Single edits to a minibinder against a Chloroflexota nucleoside 2-deoxyribosyltransferase

The binder covers a surface of nucleoside 2-deoxyribosyltransferase from Chloroflexota where helices and adjoining loops present aromatic, aliphatic and polar side chains. It is a 71-residue minibinder that meets this surface with two helices. All structures and binding outcomes described here are computed, and none has been tested by experiment.

Target sequence: MMHVFIAGLMQGSREDHLIDAQDYRSRITQALQVHVPGVKITDPYGLHPDSINYGLEKVRDTFVSMADLAGEADVLIAYLPQASMGTAIEMWTAFNANKYIIVVTPLKHNWVVRVTADEILPDLDTLLKQIENGRLAQLLDRKRLSPD

Starting binder sequence: SPVAEEAIRAYRRFRRRLNEAQAETAEDGKKYPGYSPEEKAAFDKMSKENEAEFKFLTALAESQLAEGLAQ

Computed backbone of the complex, before any changes:
Amino acid sequence: MMHVFIAGLMQGSREDHLIDAQDYRSRITQALQVHVPGVKITDPYGLHPDSINYGLEKVRDTFVSMADLAGEADVLIAYLPQASMGTAIEMWTAFNANKYIIVVTPLKHNWVVRVTADEILPDLDTLLKQIENGRLAQLLDRKRLSPD
Amino acid sequence: SPVAEEAIRAYRRFRRRLNEAQAETAEDGKKYPGYSPEEKAAFDKMSKENEAEFKFLTALAESQLAEGLAQ
Repeated sequence: MMHVFIAGLMQGSREDHLIDAQDYRSRITQALQVHVPGVKITDPYGLHPDSINYGLEKVRDTFVSMADLAGEADVLIAYLPQASMGTAIEMWTAFNANKYIIVVTPLKHNWVVRVTADEILPDLDTLLKQIENGRLAQLLDRKRLSPD
Repeated sequence: SPVAEEAIRAYRRFRRRLNEAQAETAEDGKKYPGYSPEEKAAFDKMSKENEAEFKFLTALAESQLAEGLAQ
């Protein structure tokens, strides 16, 4: 059973434009559920949709908990249309646990991305095609056979 | 100890990946004289962000190495 952590900005939105910008989580989740049988998905927004209203202590506890979960997954998928410190910490935690990291981003020269990512993809559609084609299991097998 | 060995391995992986990223940035920098004004501004902004992120990541990696060595 594959465990996938979806990282990226966790900002909620009440505007249709911003809602479309946050829709990447549901698109990734749907593709995984359809094409990766038995997948376990951790989506911090889905677990904490009301996090914008959290007090400071609960924000801290949620942040630590999500970073820990990022390190427990088999694959971390980060959606980074722009830099995010919260996402960087989740990526770093997965990197230290030697987990497979896929980053969807235009920031191909960003060093946080280049240090942590096993794959850098230019857009969401490219990622969705890899999920549809069964590439995630193949990528995990290659990393397992070539440990650092 | 196994904890110390894993900390050393993680630190070596970090340094290798960072060295590779720096080399790729330096290779892209060879194109700088031919960049448009917009491309030069974007490259300069990216370079400043990478230097700030380098300092942050290096401090974090060194702290985690020291913790692993101390157990």

Each round makes one edit to the binder and compares the result with the parent sequence, the best design up to that point.

Round 1. With leucine 57 changed to methionine, the binder is predicted to outbind the parent sequence. On helix 2, Leu57 touches target Trp92 and Val112, whereas Met57 lies against Trp111, Val112 and Val115. The longer, flexible side chain may fit this hydrophobic patch better. The edit is carried forward.

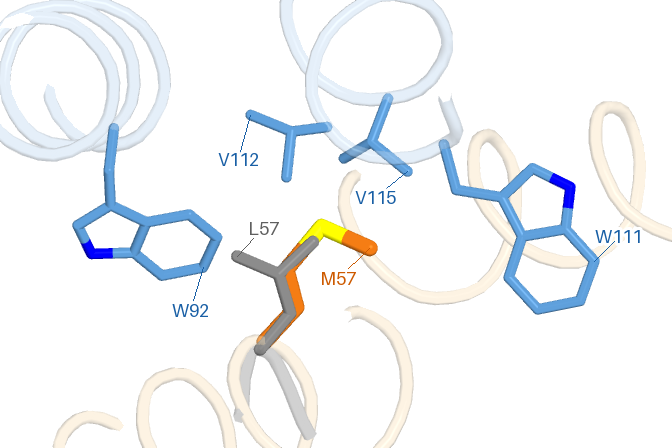
Leucine 57 to methionine beside target Trp92, Trp111, Val112 and Val115, with the old side chain gray, the new one orange and target residues blue. In every panel, a dashed line is a polar contact in that particular model; a bond that most other predictions lack is treated as absent in the text.

Round 2. If glutamate 53 were changed to leucine, modeled binding would be compromised. Glu53, on helix 2, hydrogen bonds to target Asn110 and rests against Val112. The variant cannot be placed reliably, but a leucine side chain cannot make that bond, which may explain the decline.

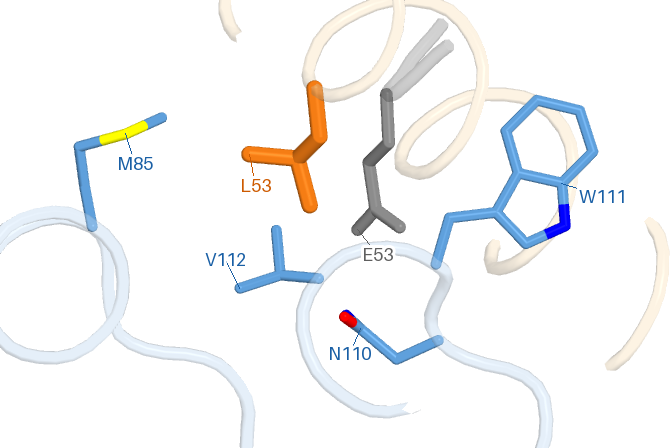
Glutamate 53 to leucine, with target Met85, Asn110, Trp111 and Val112.

Round 3. Asparagine 50 to methionine appears to impair predicted binding severely. From helix 2, Asn50 hydrogen bonds to the backbone of target His109 and Trp111. The variant's position is uncertain, though the exposed backbone plausibly needs a short polar partner.

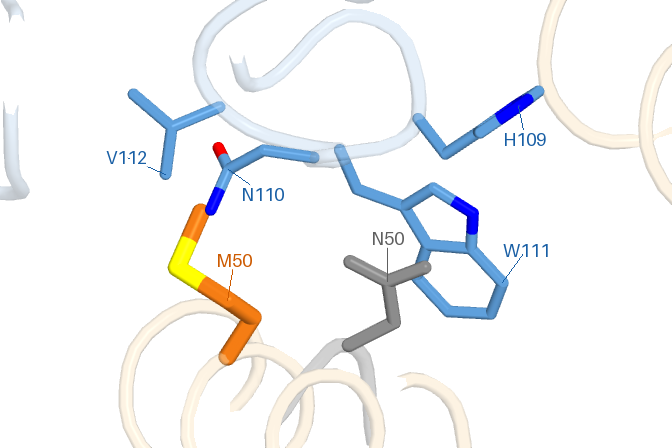
Asparagine 50 to methionine, overlaid on the parent's pose, with target His109, Asn110, Trp111 and Val112.

Round 4. Under glutamine 64 to serine, computed binding is roughly preserved. Both residues, late in helix 2, touch target Trp92 and hydrogen bond to it, suggesting that a smaller polar group can serve here. The parent sequence keeps Gln64.

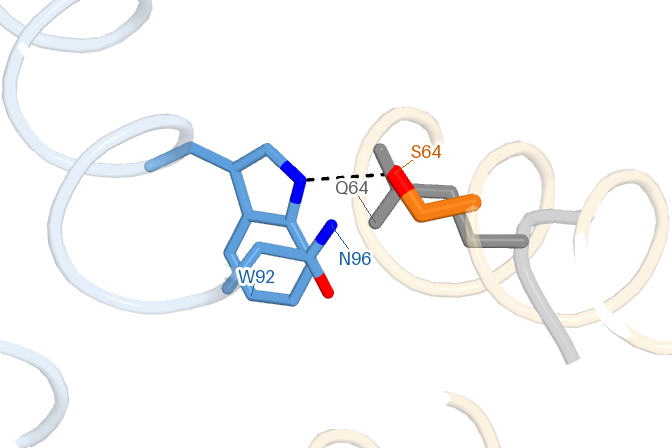
Glutamine 64 to serine, with target Trp92 and Asn96.

Round 5. The phenylalanine 14 to isoleucine variant is expected to bind far less strongly. Phe14, on helix 1, sits among target Trp92, Phe95 and Val115. No dependable arrangement emerges for the variant, but a branched aliphatic group probably cannot replace the ring's broad face.

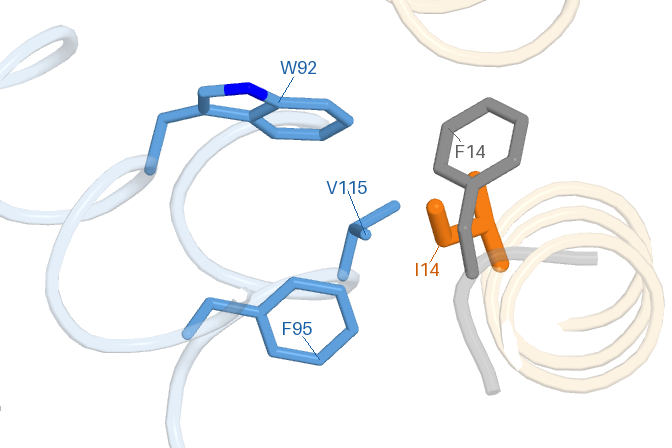
Phenylalanine 14 to isoleucine, with target Trp92, Phe95 and Val115.

Round 6. With arginine 13 changed to serine, the modeled binder underperforms the parent sequence. Arg13, on helix 1, hydrogen bonds to the backbone of target Phe95 and contacts Phe95, Asn98 and Asp148. Serine retains only the packing against Phe95. Binder Arg9 picks up target Asn98 and Asp148, apparently without making up the loss.

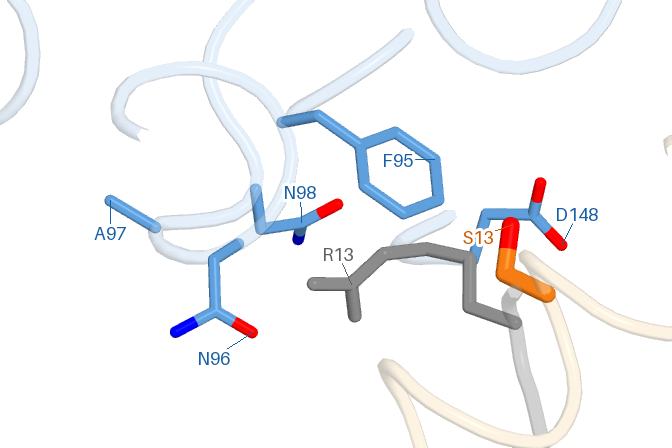
Arginine 13 to serine, with target Phe95, Asn98 and Asp148.

Round 7. If glutamate 24 were shortened to aspartate, binding would be expected to suffer. Glu24, on helix 1, forms a salt bridge with target Arg114. Aspartate keeps the charge, so reach may be what matters, although the variant's geometry is too uncertain to confirm this.

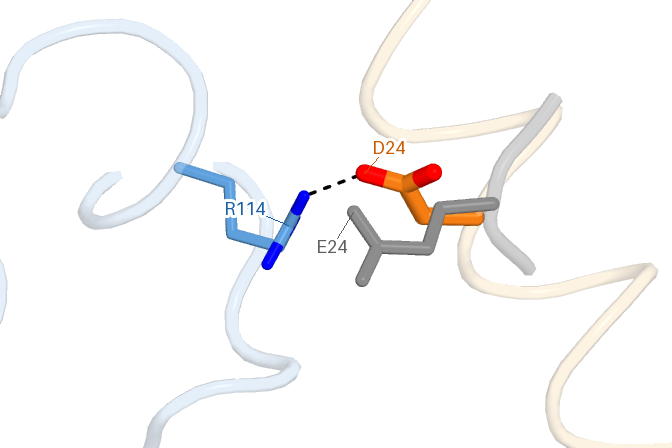
Glutamate 24 to aspartate, with target Arg114.

Round 8. Arginine 13 to tyrosine appears to weaken computed binding. The model does not settle on a placement for this variant. Tyrosine is large and can donate a hydrogen bond, but it presumably lacks the flexible, positive tip that suits the target's Phe95 backbone and Asp148.

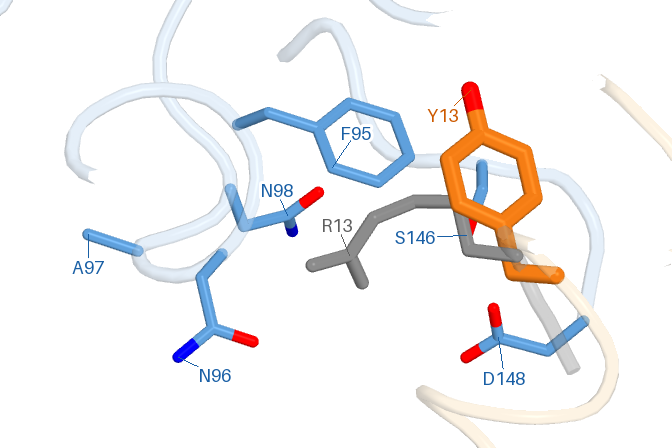
Arginine 13 to tyrosine, with target Phe95, Asn98, Ser146 and Asp148.

Round 9. Under phenylalanine 56 to valine, predicted binding is improved. Neither the parent's phenylalanine nor the new valine holds a consistent target contact from this helix 2 position, so the contacts do not explain the gain. Val56 joins Met57 in the parent sequence.

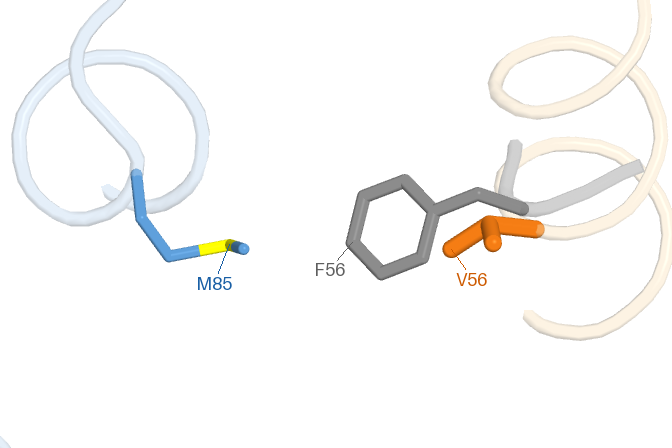
Phenylalanine 56 to valine, with target Met85.

Round 10. The arginine 13 to tryptophan variant is predicted to bind much less strongly. In the current parent sequence, Arg13 hydrogen bonds to target Asn98 as well as the Phe95 backbone. The variant has no trustworthy bound model, but a rigid indole with a single donor seems unlikely to serve both partners.

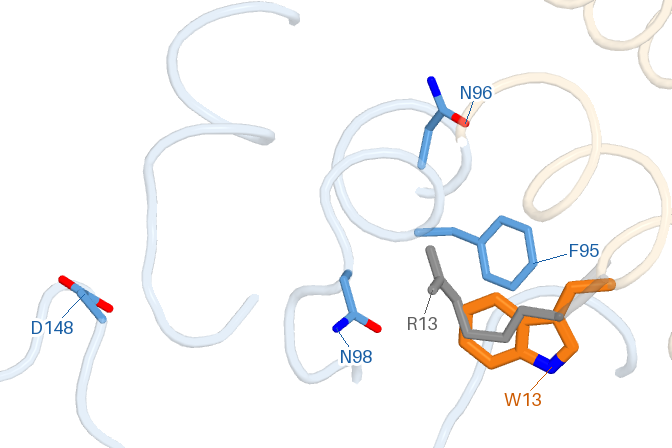
Arginine 13 to tryptophan, with target Phe95, Asn96, Asn98 and Asp148.

Round 11. With leucine 60 changed to tyrosine, the binder is computed to fall far behind the parent sequence. Either residue rests on target Trp92 from helix 2, but the variant loses the hydrogen bonds from binder Gln64 to target Trp92 and from binder Arg13 to target Asn98. The bulkier ring may disturb the fit around it.

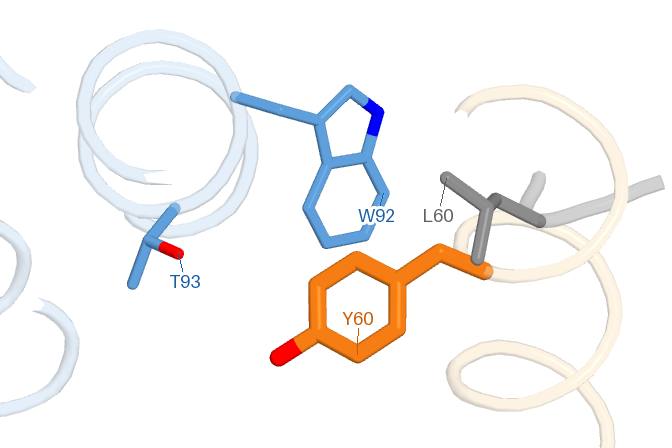
Leucine 60 to tyrosine, with target Trp92 and Thr93.

Round 12. If arginine 13 were changed to aspartate, predicted binding would be badly compromised. Asp13 only grazes target Phe95 and makes neither of arginine's hydrogen bonds. Binder Phe14 also loses target Phe95, and binder Arg17 loses its salt bridge to target Asp118. A short acid probably suits neither the target's backbone carbonyl nor its nearby Asp148.

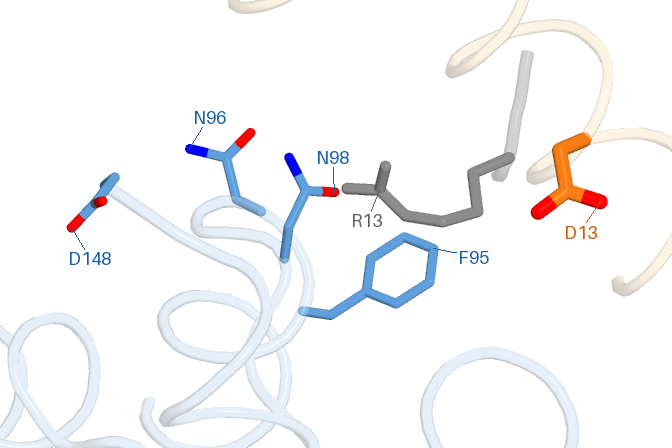
Arginine 13 to aspartate, with target Phe95, Asn96, Asn98 and Asp148.

Round 13. Phenylalanine 14 to valine appears to impair modeled binding greatly. Valine still meets target Trp92 and Phe95 but no longer reaches Val115. Together with the isoleucine result, this suggests that the site needs a side chain broad enough to span the patch.

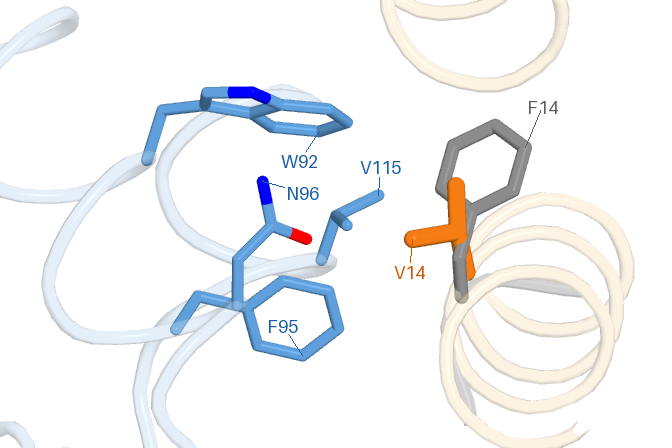
Phenylalanine 14 to valine, with target Trp92, Phe95, Asn96 and Val115.

Round 14. Under threonine 25 to phenylalanine, computed binding is impaired. Thr25, on helix 1, both touches target Trp111 and hydrogen bonds to it, while phenylalanine keeps only the packing. The added nonpolar surface apparently does not repay the lost bond.

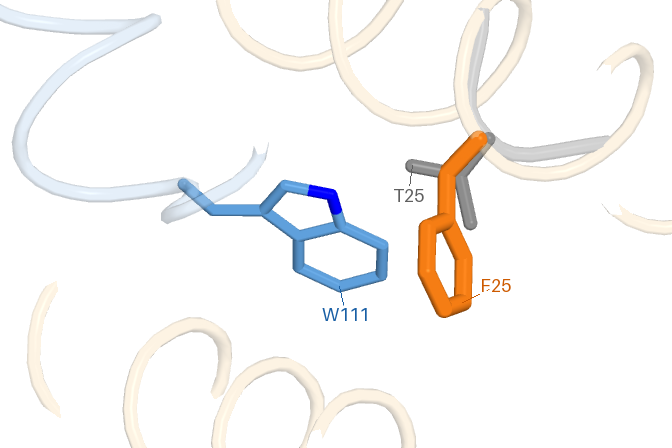
Threonine 25 to phenylalanine, with target Trp111.

Round 15. The alanine 21 to isoleucine variant is expected to bind far more weakly. Ala21, on helix 1, lies against target Trp111 and Arg114, whereas isoleucine meets Arg114 and Val115. Binder Gln22 also loses target Trp111, and binder Arg13 loses its bond to the target's Phe95 backbone. The extra bulk may keep the helix from seating closely.

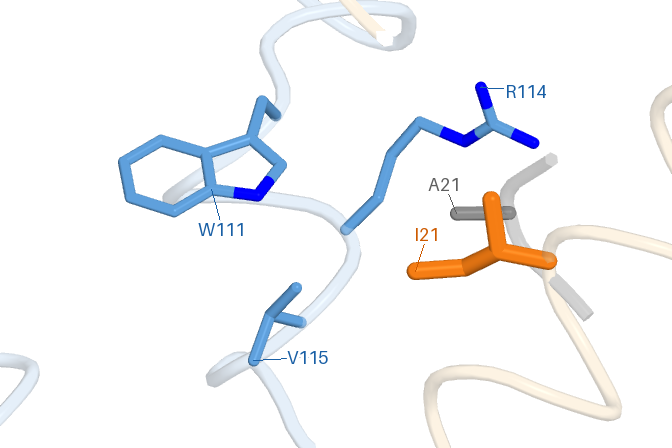
Alanine 21 to isoleucine, with target Trp111, Arg114 and Val115.

Round 16. With alanine 59 changed to glycine, the binder is predicted to underperform the parent sequence by a wide margin. Ala59 has no persistent target contact and the variant's placement is unresolved, so contacts offer no explanation. Glycine's backbone flexibility may destabilize helix 2.

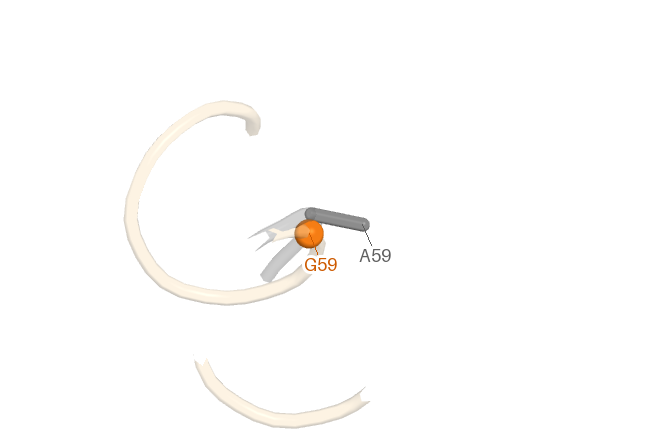
Alanine 59 to glycine, with no target residue near enough to be drawn.

Round 17. If glutamate 53 were changed to phenylalanine, modeled binding would be sharply reduced. The ring stays against target Val112 but gives up the hydrogen bond to Asn110, and binder Met57 loses target Trp111 and Val112. As with leucine, removing the polar group seems costly, and here the ring may also disrupt neighboring packing.

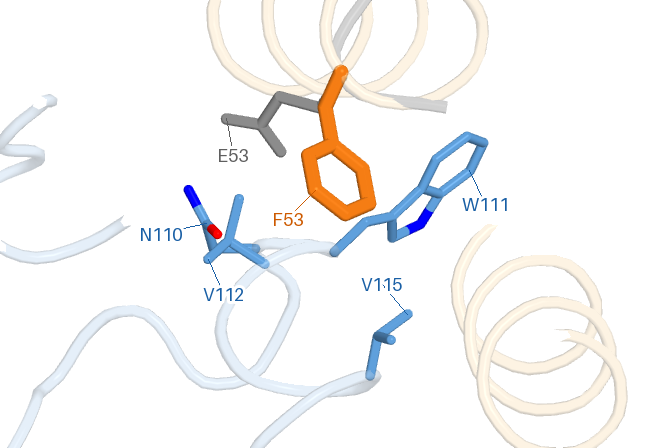
Glutamate 53 to phenylalanine, with target Asn110, Trp111, Val112 and Val115.

Round 18. Glutamine 64 to methionine appears to impair predicted binding severely. Methionine touches target Trp92 and Asn96 but lacks glutamine's hydrogen bond to Trp92, and binder Met57 loses target Trp111. Since serine keeps that bond and performs about like glutamine, polarity probably matters more than size here.

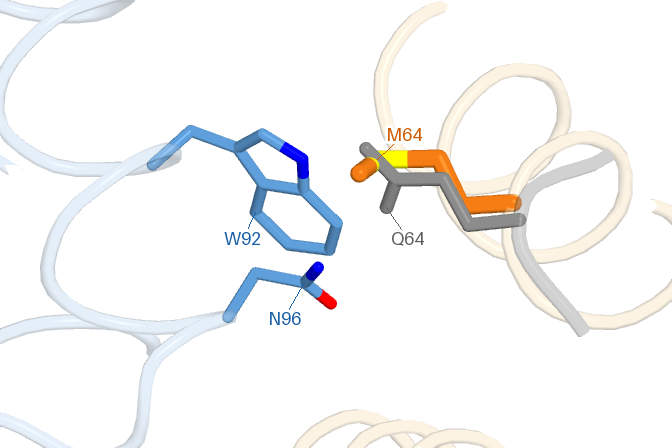
Glutamine 64 to methionine, with target Trp92 and Asn96.

Round 19. Under aspartate 28 to leucine, computed binding is improved. Asp28, on helix 1, only brushes target His109, whereas leucine packs against it, plausibly offering the ring a better nonpolar surface. Hydrogen bonds appear from binder Glu24 to target His109 and from the binder's Ala21 backbone to target Trp111, although binder Arg17 loses one to the target's Thr116 backbone. The edit is carried forward.

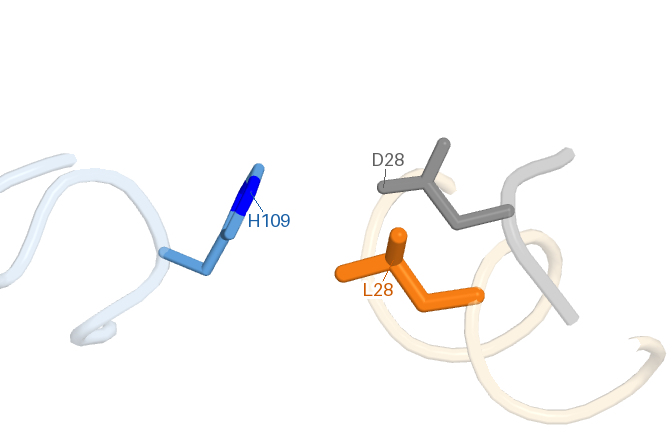
Aspartate 28 to leucine, with target His109.

The best design combines leucine 57 to methionine, phenylalanine 56 to valine and aspartate 28 to leucine. It is predicted to bind far better than the starting design, and its interface is modeled with confidence.

Final binder sequence: SPVAEEAIRAYRRFRRRLNEAQAETAELGKKYPGYSPEEKAAFDKMSKENEAEFKVMTALAESQLAEGLAQ

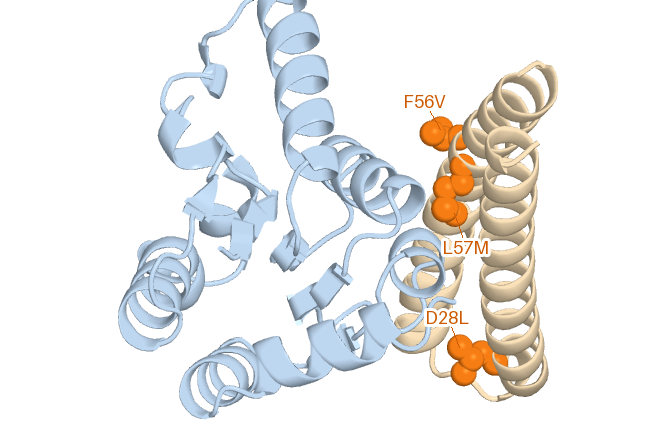
The whole final complex, with the target pale blue, the binder pale orange and side chains that differ from the start as orange spheres.

The predictions favor a binder that covers target Trp92, Phe95, Trp111, Val112 and Val115 with closely fitted nonpolar side chains. On the binder, that means an aromatic ring at position 14, a small alanine at 21, a flexible methionine at 57 and leucine over tyrosine at 60. Leucine at 28 extends the packing to target His109. Valine is preferred to phenylalanine at 56 and touches target Met85 in the final model, though the reason for its advantage is unclear.

Around this core, the models favor polar groups with suitable reach. Binder Arg13 outperforms every replacement tried, engaging the target's Phe95 backbone, Asn98 and Asp148, and binder Glu24 pairs with target Arg114. Hydrogen bonding side chains are preferred at binder positions 25, 50, 53 and 64, which face target Trp111, the backbone of His109 and Trp111, Asn110 and Trp92, respectively. The predictions argue against replacing these groups with hydrophobic ones, shrinking positions 14 or 24, adding bulk at 21 or 60, or placing glycine at 59 within helix 2.